Binder design against a plasmid maintenance system killer protein

The target is the plasmid maintenance system killer protein from Candidatus Fraserbacteria.

Target sequence: MVTCLVAIRGFKDKGLRELFNHGRTGKIARSHYAKSLMILDFLNAMGDISDCYGRFEFHKLKGKRKGEYAMSISGNYRICFKWDGKDVYDLQYKDYH

Starting minibinder sequence: MRRRERRFVLRPRRSERLLRRAFREARRAVREGRATPSFEQEGGVATLTLREKPPSPHPPPHLLRRLRIYEEAFRRLQ

Predicted starting complex, target first:
């Protein structure tokens, strides 16, 4: 059985888009570049959303962000994203409490 | 389609020469369009992985910036 890889279909956050596509941005702290890229590479190459379990503190968000997921960069900083059953989209760099 | 990977295991407190050699060779593979780099840390050991891909006449320049980012991240752990 051939498993299609997950892809990043789009970024809601300009900083993440710039970092992923160009390797630099003025909108994300440089100390977060490596971890952010590790997360983005993982999301863009995994086999299915279930591969996220146990990685990068992956979890579902609640309340007004129900239907979104998060992975931890450092401290309170997260990459948040949505899942449409095949790909991830609306990726955002967020500072949470 | 079969994928090949080259892995460079980077241990803490190893020779700076070995670190520079690993990243120099990785930069060559990326510059020649033969690999996509990724980086991971596990148990105090960092692994730089080069996933082979079909050669490209236009290797993406941002992949070389990624290698610099990974090298800087590893050096902070020393």
């Amino acid at each position: 059985m051939v498993t299609c890889l997950v892809a990043i279909r789009g970024f809601k956050d300009k900083g993440l888009r710039e970092l992923f596509n160009h390797g630099r941005t003025g909108k994300i702290a440089r100390s977060h570049y490596a971890k952010s890229l590790m997360i983005l590479d993982f999301l863009n190459a995994m086999g299915d959303i279930s591969d996220c379990y146990g990685r990068f503190e992956f979890h579902k968000l609640k309340g007004k962000r129900k239907g979104e997921y998060a992975m931890s960069i450092s401290g309170n900083y997260r990459i948040c994203f949505k899942w449409d059953g095949k790909d991830v989209y609306d990726l955002q760099y967020k500072d949470y409490h | 389609m079969r994928r090949r990977e080259r892995r460079f295991v980077l241990r803490p407190r190893r020779s700076e020469r070995l670190l520079r050699r690993a990243f120099r060779e990785a930069r060559r593979a990326v510059r020649e369009g033969r690999a996509t780099p990724s980086f991971e840390q596990e148990g105090g050991v960092a692994t730089l992985t080069l996933r082979e891909k079909p050669p490209s006449p236009h290797p993406p320049p941002h992949l070389l910036r990624r290698l610099r980012i990974y090298e800087e991240a590893f050096r902070r752990l020393q």

Nothing here is measured: all structures and binding effects are computed predictions.

Round 1. Binder strand residue Q41 and loop residue H58 make no lasting target contact. Do Q41M and H58L affect predicted binding?

Result: They seem to: binding improves, and this becomes the baseline. M41 rests against target M38, and L58 against target I8, F11 and F20. Both swaps bring nonpolar side chains to nonpolar surfaces, so either could contribute.

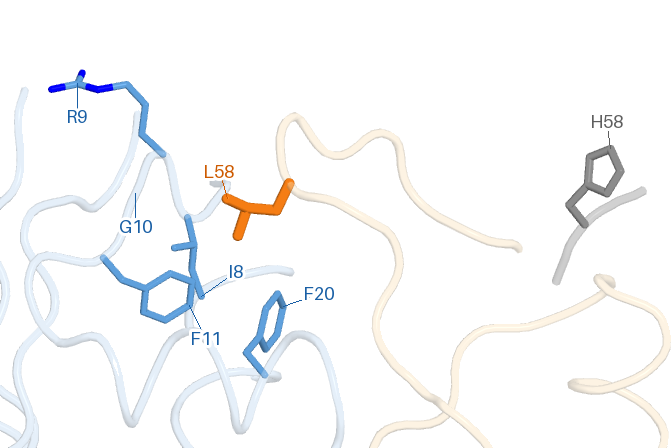
H58L near target I8, F11 and F20, with the old side chain gray, the new one orange and target residues blue. These views use one predicted model apiece and draw its polar contacts as dashes; some don't hold up in repeat predictions, and the text doesn't count them.

Round 2. In the binder's second helix, H62 hydrogen-bonds to the target's N21 backbone and touches H22. R66 bonds to the target's F20 backbone, lies against F20 and L37, and forms a salt bridge with D41. Does a variant with H62Y and R66L gain or lose predicted affinity?

Result: It loses a great deal, and no reliable pose emerges. Leucine cannot make arginine's polar bonds, and tyrosine may be too bulky.

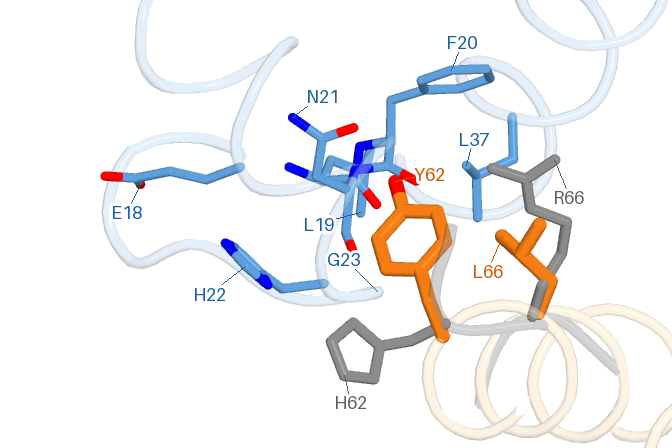
H62Y and R66L overlaid on the earlier pose, near target F20, N21, H22 and L37.

Round 3. Binder strand residue E40 forms a salt bridge with target R55, and loop residue P59 grazes target N21. Can E40Q with P59E out-bind the baseline in the model?

Result: No, it falls short, and its placement is uncertain. Losing the charge pair or proline's stiffness could be responsible.

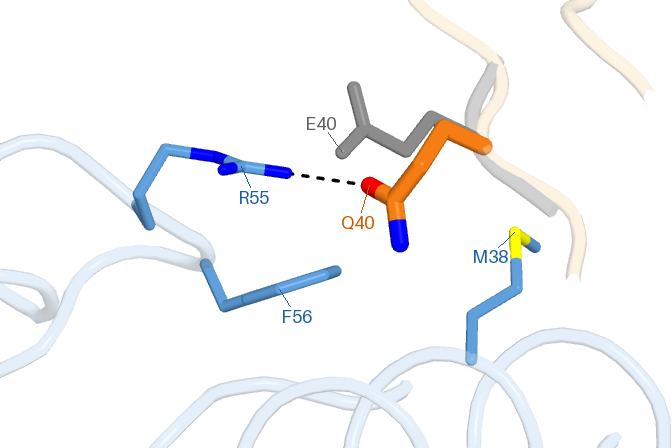
E40Q beside target M38, R55 and F56.

Round 4. Binder strand residue F39 leans on target M38. Helix residue R65 bonds to the target's H22 backbone and touches G23 and the like-charged R24. Do F39W and R65Q impair predicted binding?

Result: Yes, severely, leaving no dependable pose. Any relief of charge repulsion may be outweighed by glutamine's shorter reach or tryptophan's bulk.

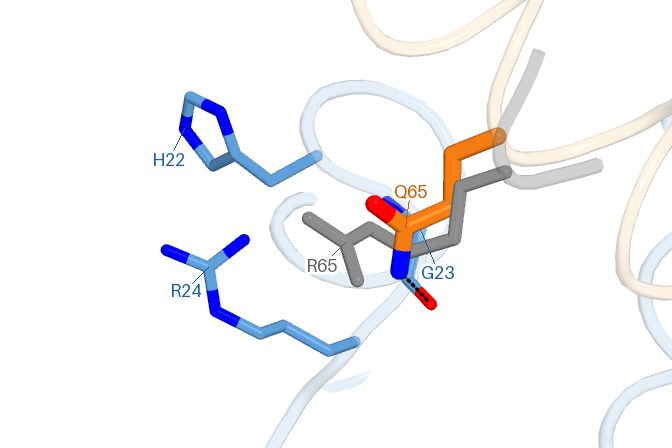
R65Q beside target H22, G23 and R24.

Round 5. Binder R66 engages target F20, L37 and D41, while A73, further along the helix, brushes target A34. Do R66L and A73M change modelled binding?

Result: They appear to: it weakens sharply, with no settled pose. R66L features in another large loss, suggesting that arginine's polar bonds matter, though it is never tested alone.

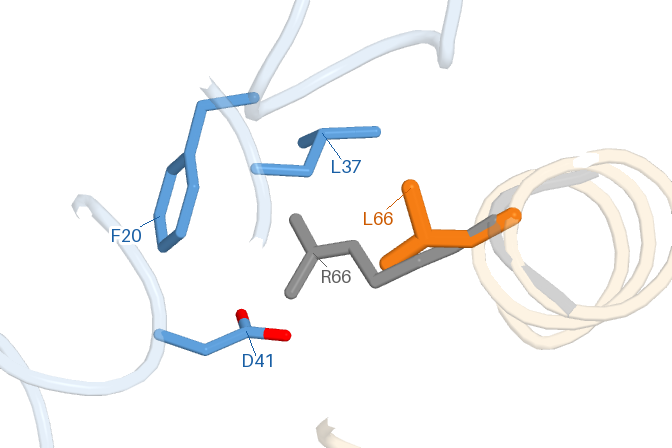
R66L overlaid on the earlier pose, near target F20, L37 and D41.

Round 6. Binder loop residue R3 skims target L5, L58 covers target I8, F11 and F20, and R65 bonds to the target's H22 backbone. Is affinity expected to rise or fall with R3W, L58V and R65W?

Result: It falls, and the pose shifts. W3 meets target T3 and L5, and W65 meets target H22, G23 and L37, but the backbone bond is gone and V58 loses contact. Binder Y70 gains contacts with the target's L37 backbone and M38, while I69 leaves target Y33. The new packing apparently does not repay the losses.

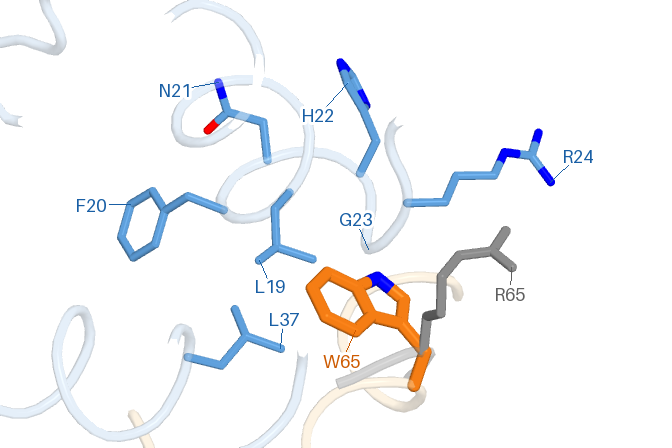
R65W among target H22, G23, R24 and L37.

Round 7. Binder strand residue S38 sits against target D41. Helix residue Y70 hydrogen-bonds to that aspartate and rests on target L37. Can S38Y with Y70I beat the baseline's predicted binding?

Result: No, it falls far short, without a trustworthy pose. Isoleucine lacks the bonding hydroxyl, and tyrosine may crowd serine's place.

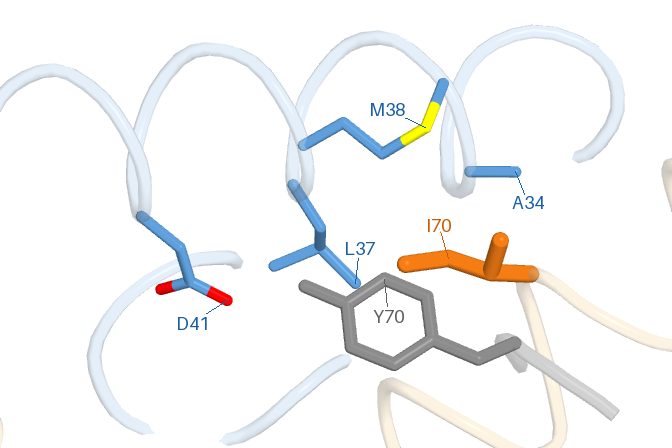
Y70I near target A34, L37, M38 and D41.

Round 8. Along the binder's strand, P37 grazes target D41, F39 contacts target M38, and E40 pairs with target R55. Do P37G, F39L and E40R harm computed binding?

Result: Yes, badly, and the binder cannot be placed reliably. R40 would face another positive charge, glycine may loosen the strand, and leucine offers less surface.

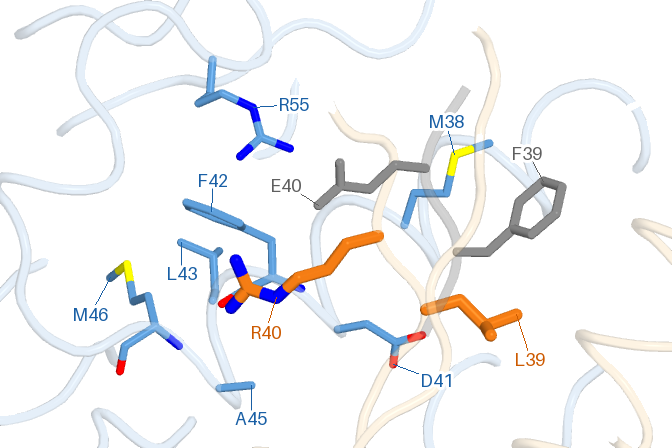
E40R and F39L overlaid on the earlier pose, near target M38, D41 and R55.

Round 9. Binder R3 skims target L5, E40 pairs with target R55, and helix residue P61 brushes target F20 and N21. Do R3F, E40Q and P61A alter predicted binding?

Result: They seem to: it improves, giving a new baseline. F3 and A61 make no lasting contact, but Q40 bonds to the target's M38 backbone, and binder F39 gains a backbone bond to target D41. Glutamine can donate a hydrogen bond where glutamate cannot, which may seat the strand better. Round 3's loss may therefore reflect P59E, though neither round isolates E40Q.

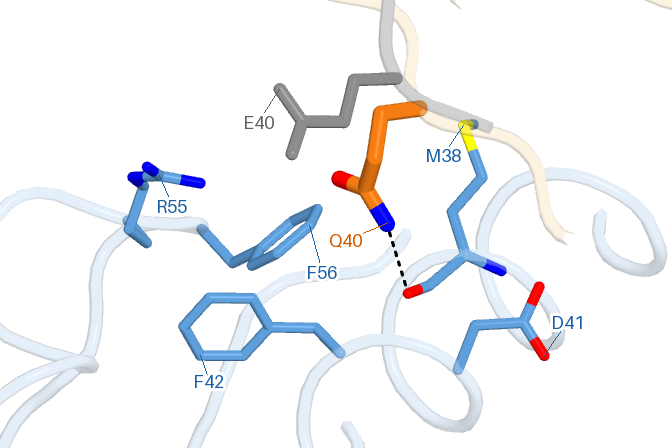
E40Q near target M38, D41, F42 and R55.

Round 10. Binder M41 touches target M38, and Y70 engages target L37 and D41. Do M41L and Y70R raise or lower predicted affinity?

Result: They lower it greatly, and the pose is unresolved. Arginine could pair with an aspartate, but may not reproduce tyrosine's fit; branched leucine may also fit less well than methionine.

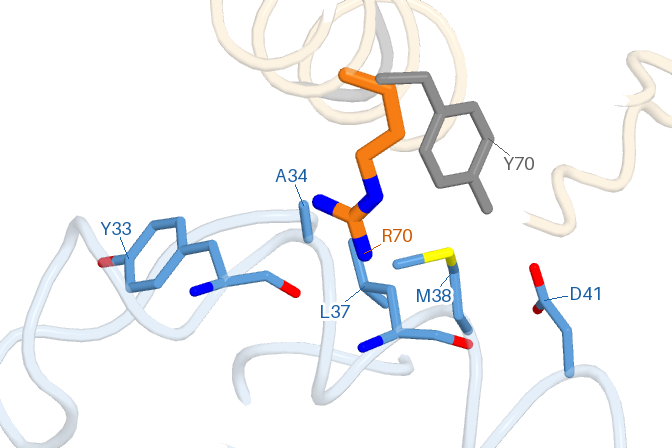
Y70R overlaid on the earlier pose, near target L37, M38 and D41.

Round 11. Binder strand residue E42 just reaches target R55, and helix residue E72 has no persistent contact. Can E42K with E72D outdo the baseline in the model?

Result: No, it trails far behind, with no credible pose. Lysine might repel target R55, but such sparse contacts do not explain so large a loss.

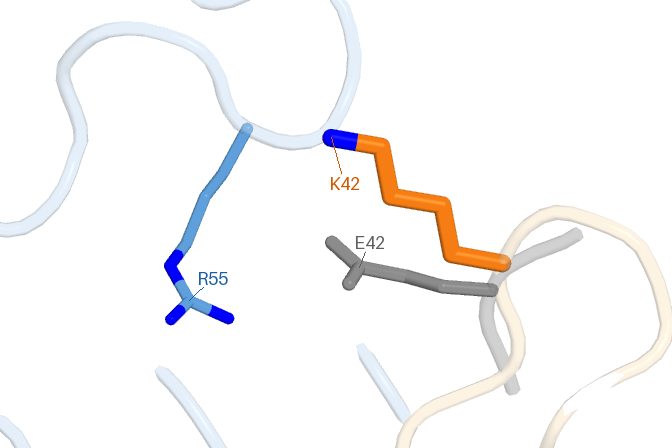
E42K beside target R55.

Round 12. Neither binder F3 nor helix residue R76 holds a target contact. Do F3A and R76A impair predicted binding?

Result: No, they improve it, and both join the baseline. Neither alanine engages the target, although binder H62 gains packing against target N21. The cause is unclear and probably indirect.

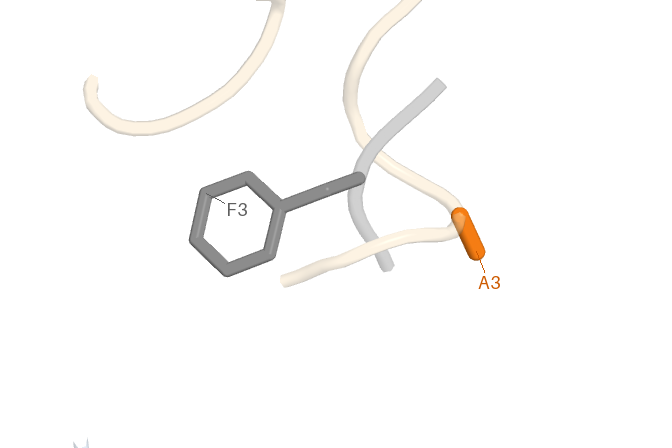
F3A, with no target residue close enough to draw.

Round 13. Binder F39 touches target M38 and bonds through its backbone to D41. L58 now rests on target N21, and E72 forms a salt bridge with target R30. Do F39W, L58G and E72Q affect modelled binding?

Result: They seem to: it weakens greatly. W39 keeps its contacts and adds target A34, but G58 and Q72 lose theirs. Those losses could explain the drop, though F39W also figures in round 4's decline.

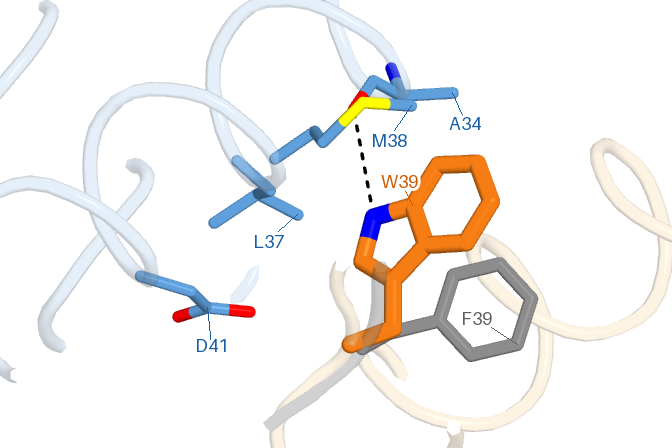
F39W near target A34, L37, M38 and D41.

Round 14. Binder H62 bonds to the target's N21 backbone and touches H22, while Y70 engages target L37 and D41. Is affinity expected to grow or shrink with H62Y and Y70H?

Result: It shrinks drastically, and no firm pose is found. Tyrosine may again be too large at 62, and histidine too short at 70.

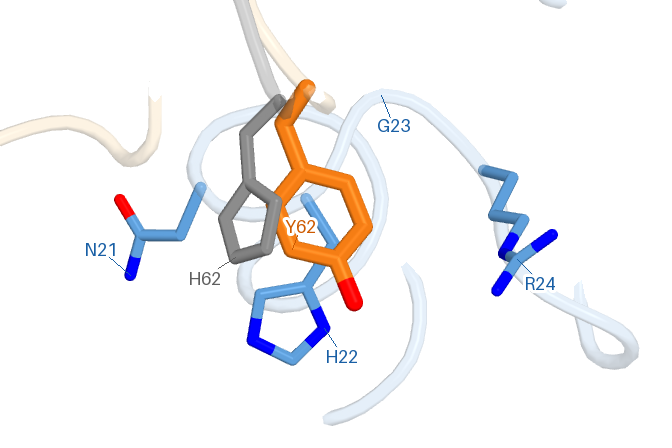
H62Y overlaid on the earlier pose, near target N21, H22, G23 and R24.

Round 15. Binder Q40 bonds to the target's M38 backbone and R55, L58 touches target N21, and R66 bonds to the target's F20 backbone and lies against L37. Can Q40P, L58M and R66H together surpass the baseline's predicted binding?

Result: No, they fall far below it, and the pose moves. P40 meets target F56, M58 meets target F20, and H66 keeps arginine's contacts while bonding to target D41. Binder R51 and K53 find new partners, but Q40's bonds and F39's backbone bond vanish, and the helix loses packing on target H22 and G23. Proline, which cannot donate a hydrogen bond, may disrupt the strand.

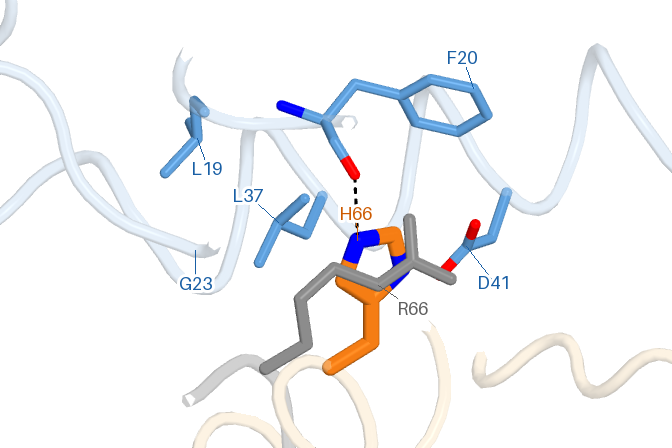
R66H near target F20, G23, L37 and D41.

Round 16. Binder Q40 and M41 both engage target M38, and Q40 also bonds to target R55. Do Q40E and M41E hurt computed binding?

Result: Yes, heavily. Both glutamates merely graze target M38, and binder S38 and F39 lose their hold on the target. Since E40 is present in earlier baselines, M41E is the likelier cause, putting charge beside a nonpolar side chain and near the acidic target D41.

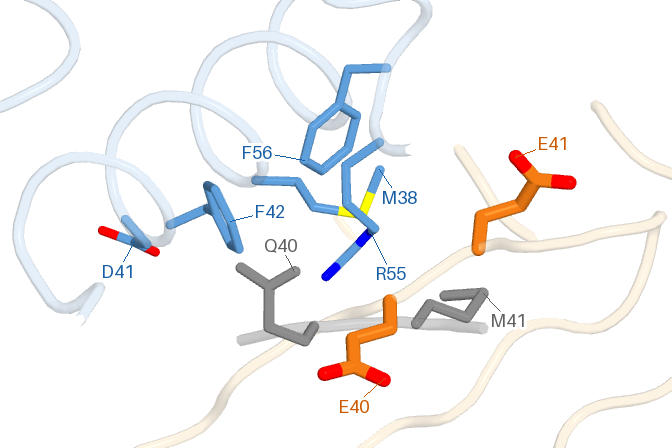
Q40E and M41E near target M38, D41, F42 and R55.

Round 17. L19, in the binder's first helix, makes no lasting target contact. Binder H62 bonds to the target's N21 backbone and rests against N21 and H22. Do L19V and H62S change predicted binding?

Result: They appear to: it improves, and both are kept. V19 stays off the interface, while S62 retains the backbone bond and the contact with target H22. A small polar side chain seems sufficient here, consistent with the losses involving tyrosine, though L19V may contribute.

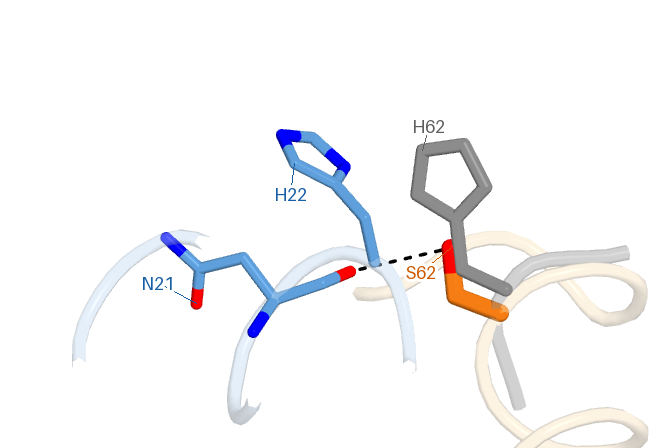
H62S beside target N21 and H22.

The round 17 design is the best overall, with a confidently modelled interface and far better predicted binding than the start. It carries R3A, L19V, E40Q, Q41M, H58L, P61A, H62S and R76A.

Final sequence: MRARERRFVLRPRRSERLVRRAFREARRAVREGRATPSFQMEGGVATLTLREKPPSPLPPASLLRRLRIYEEAFRALQ

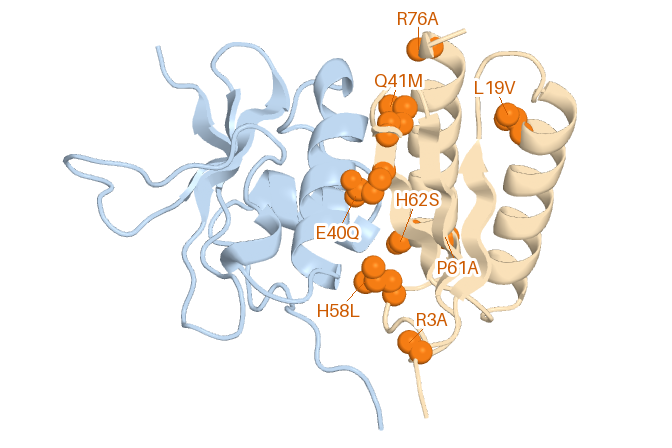
The final complex, with the target pale blue, the binder pale orange and side chains that differ from the start as orange spheres.

The predictions favor a binder that grips with both a strand and a helix, although the grouped swaps leave each preference an inference. On the strand, they favor nonpolar F39 and M41 against target M38, small S38 beside target D41, and neutral Q40 bonding to the target's M38 backbone and R55. Leucine is favored at loop position 58.

On the helix, they favor a small polar residue at 62 and arginines at 65 and 66, bonding to the target's backbone at N21, H22 and F20 respectively. I69 covers target Y33, A34 and L37. R66 and Y70 combine packing on target L37 with polar bonds to D41, and E72 pairs with target R30.

The predictions argue against proline or arginine at binder position 40, glutamate at 41, positive charge near target R55, bulky tyrosine at 62, a shortened side chain at 58, and replacing F39, R65, R66 or Y70.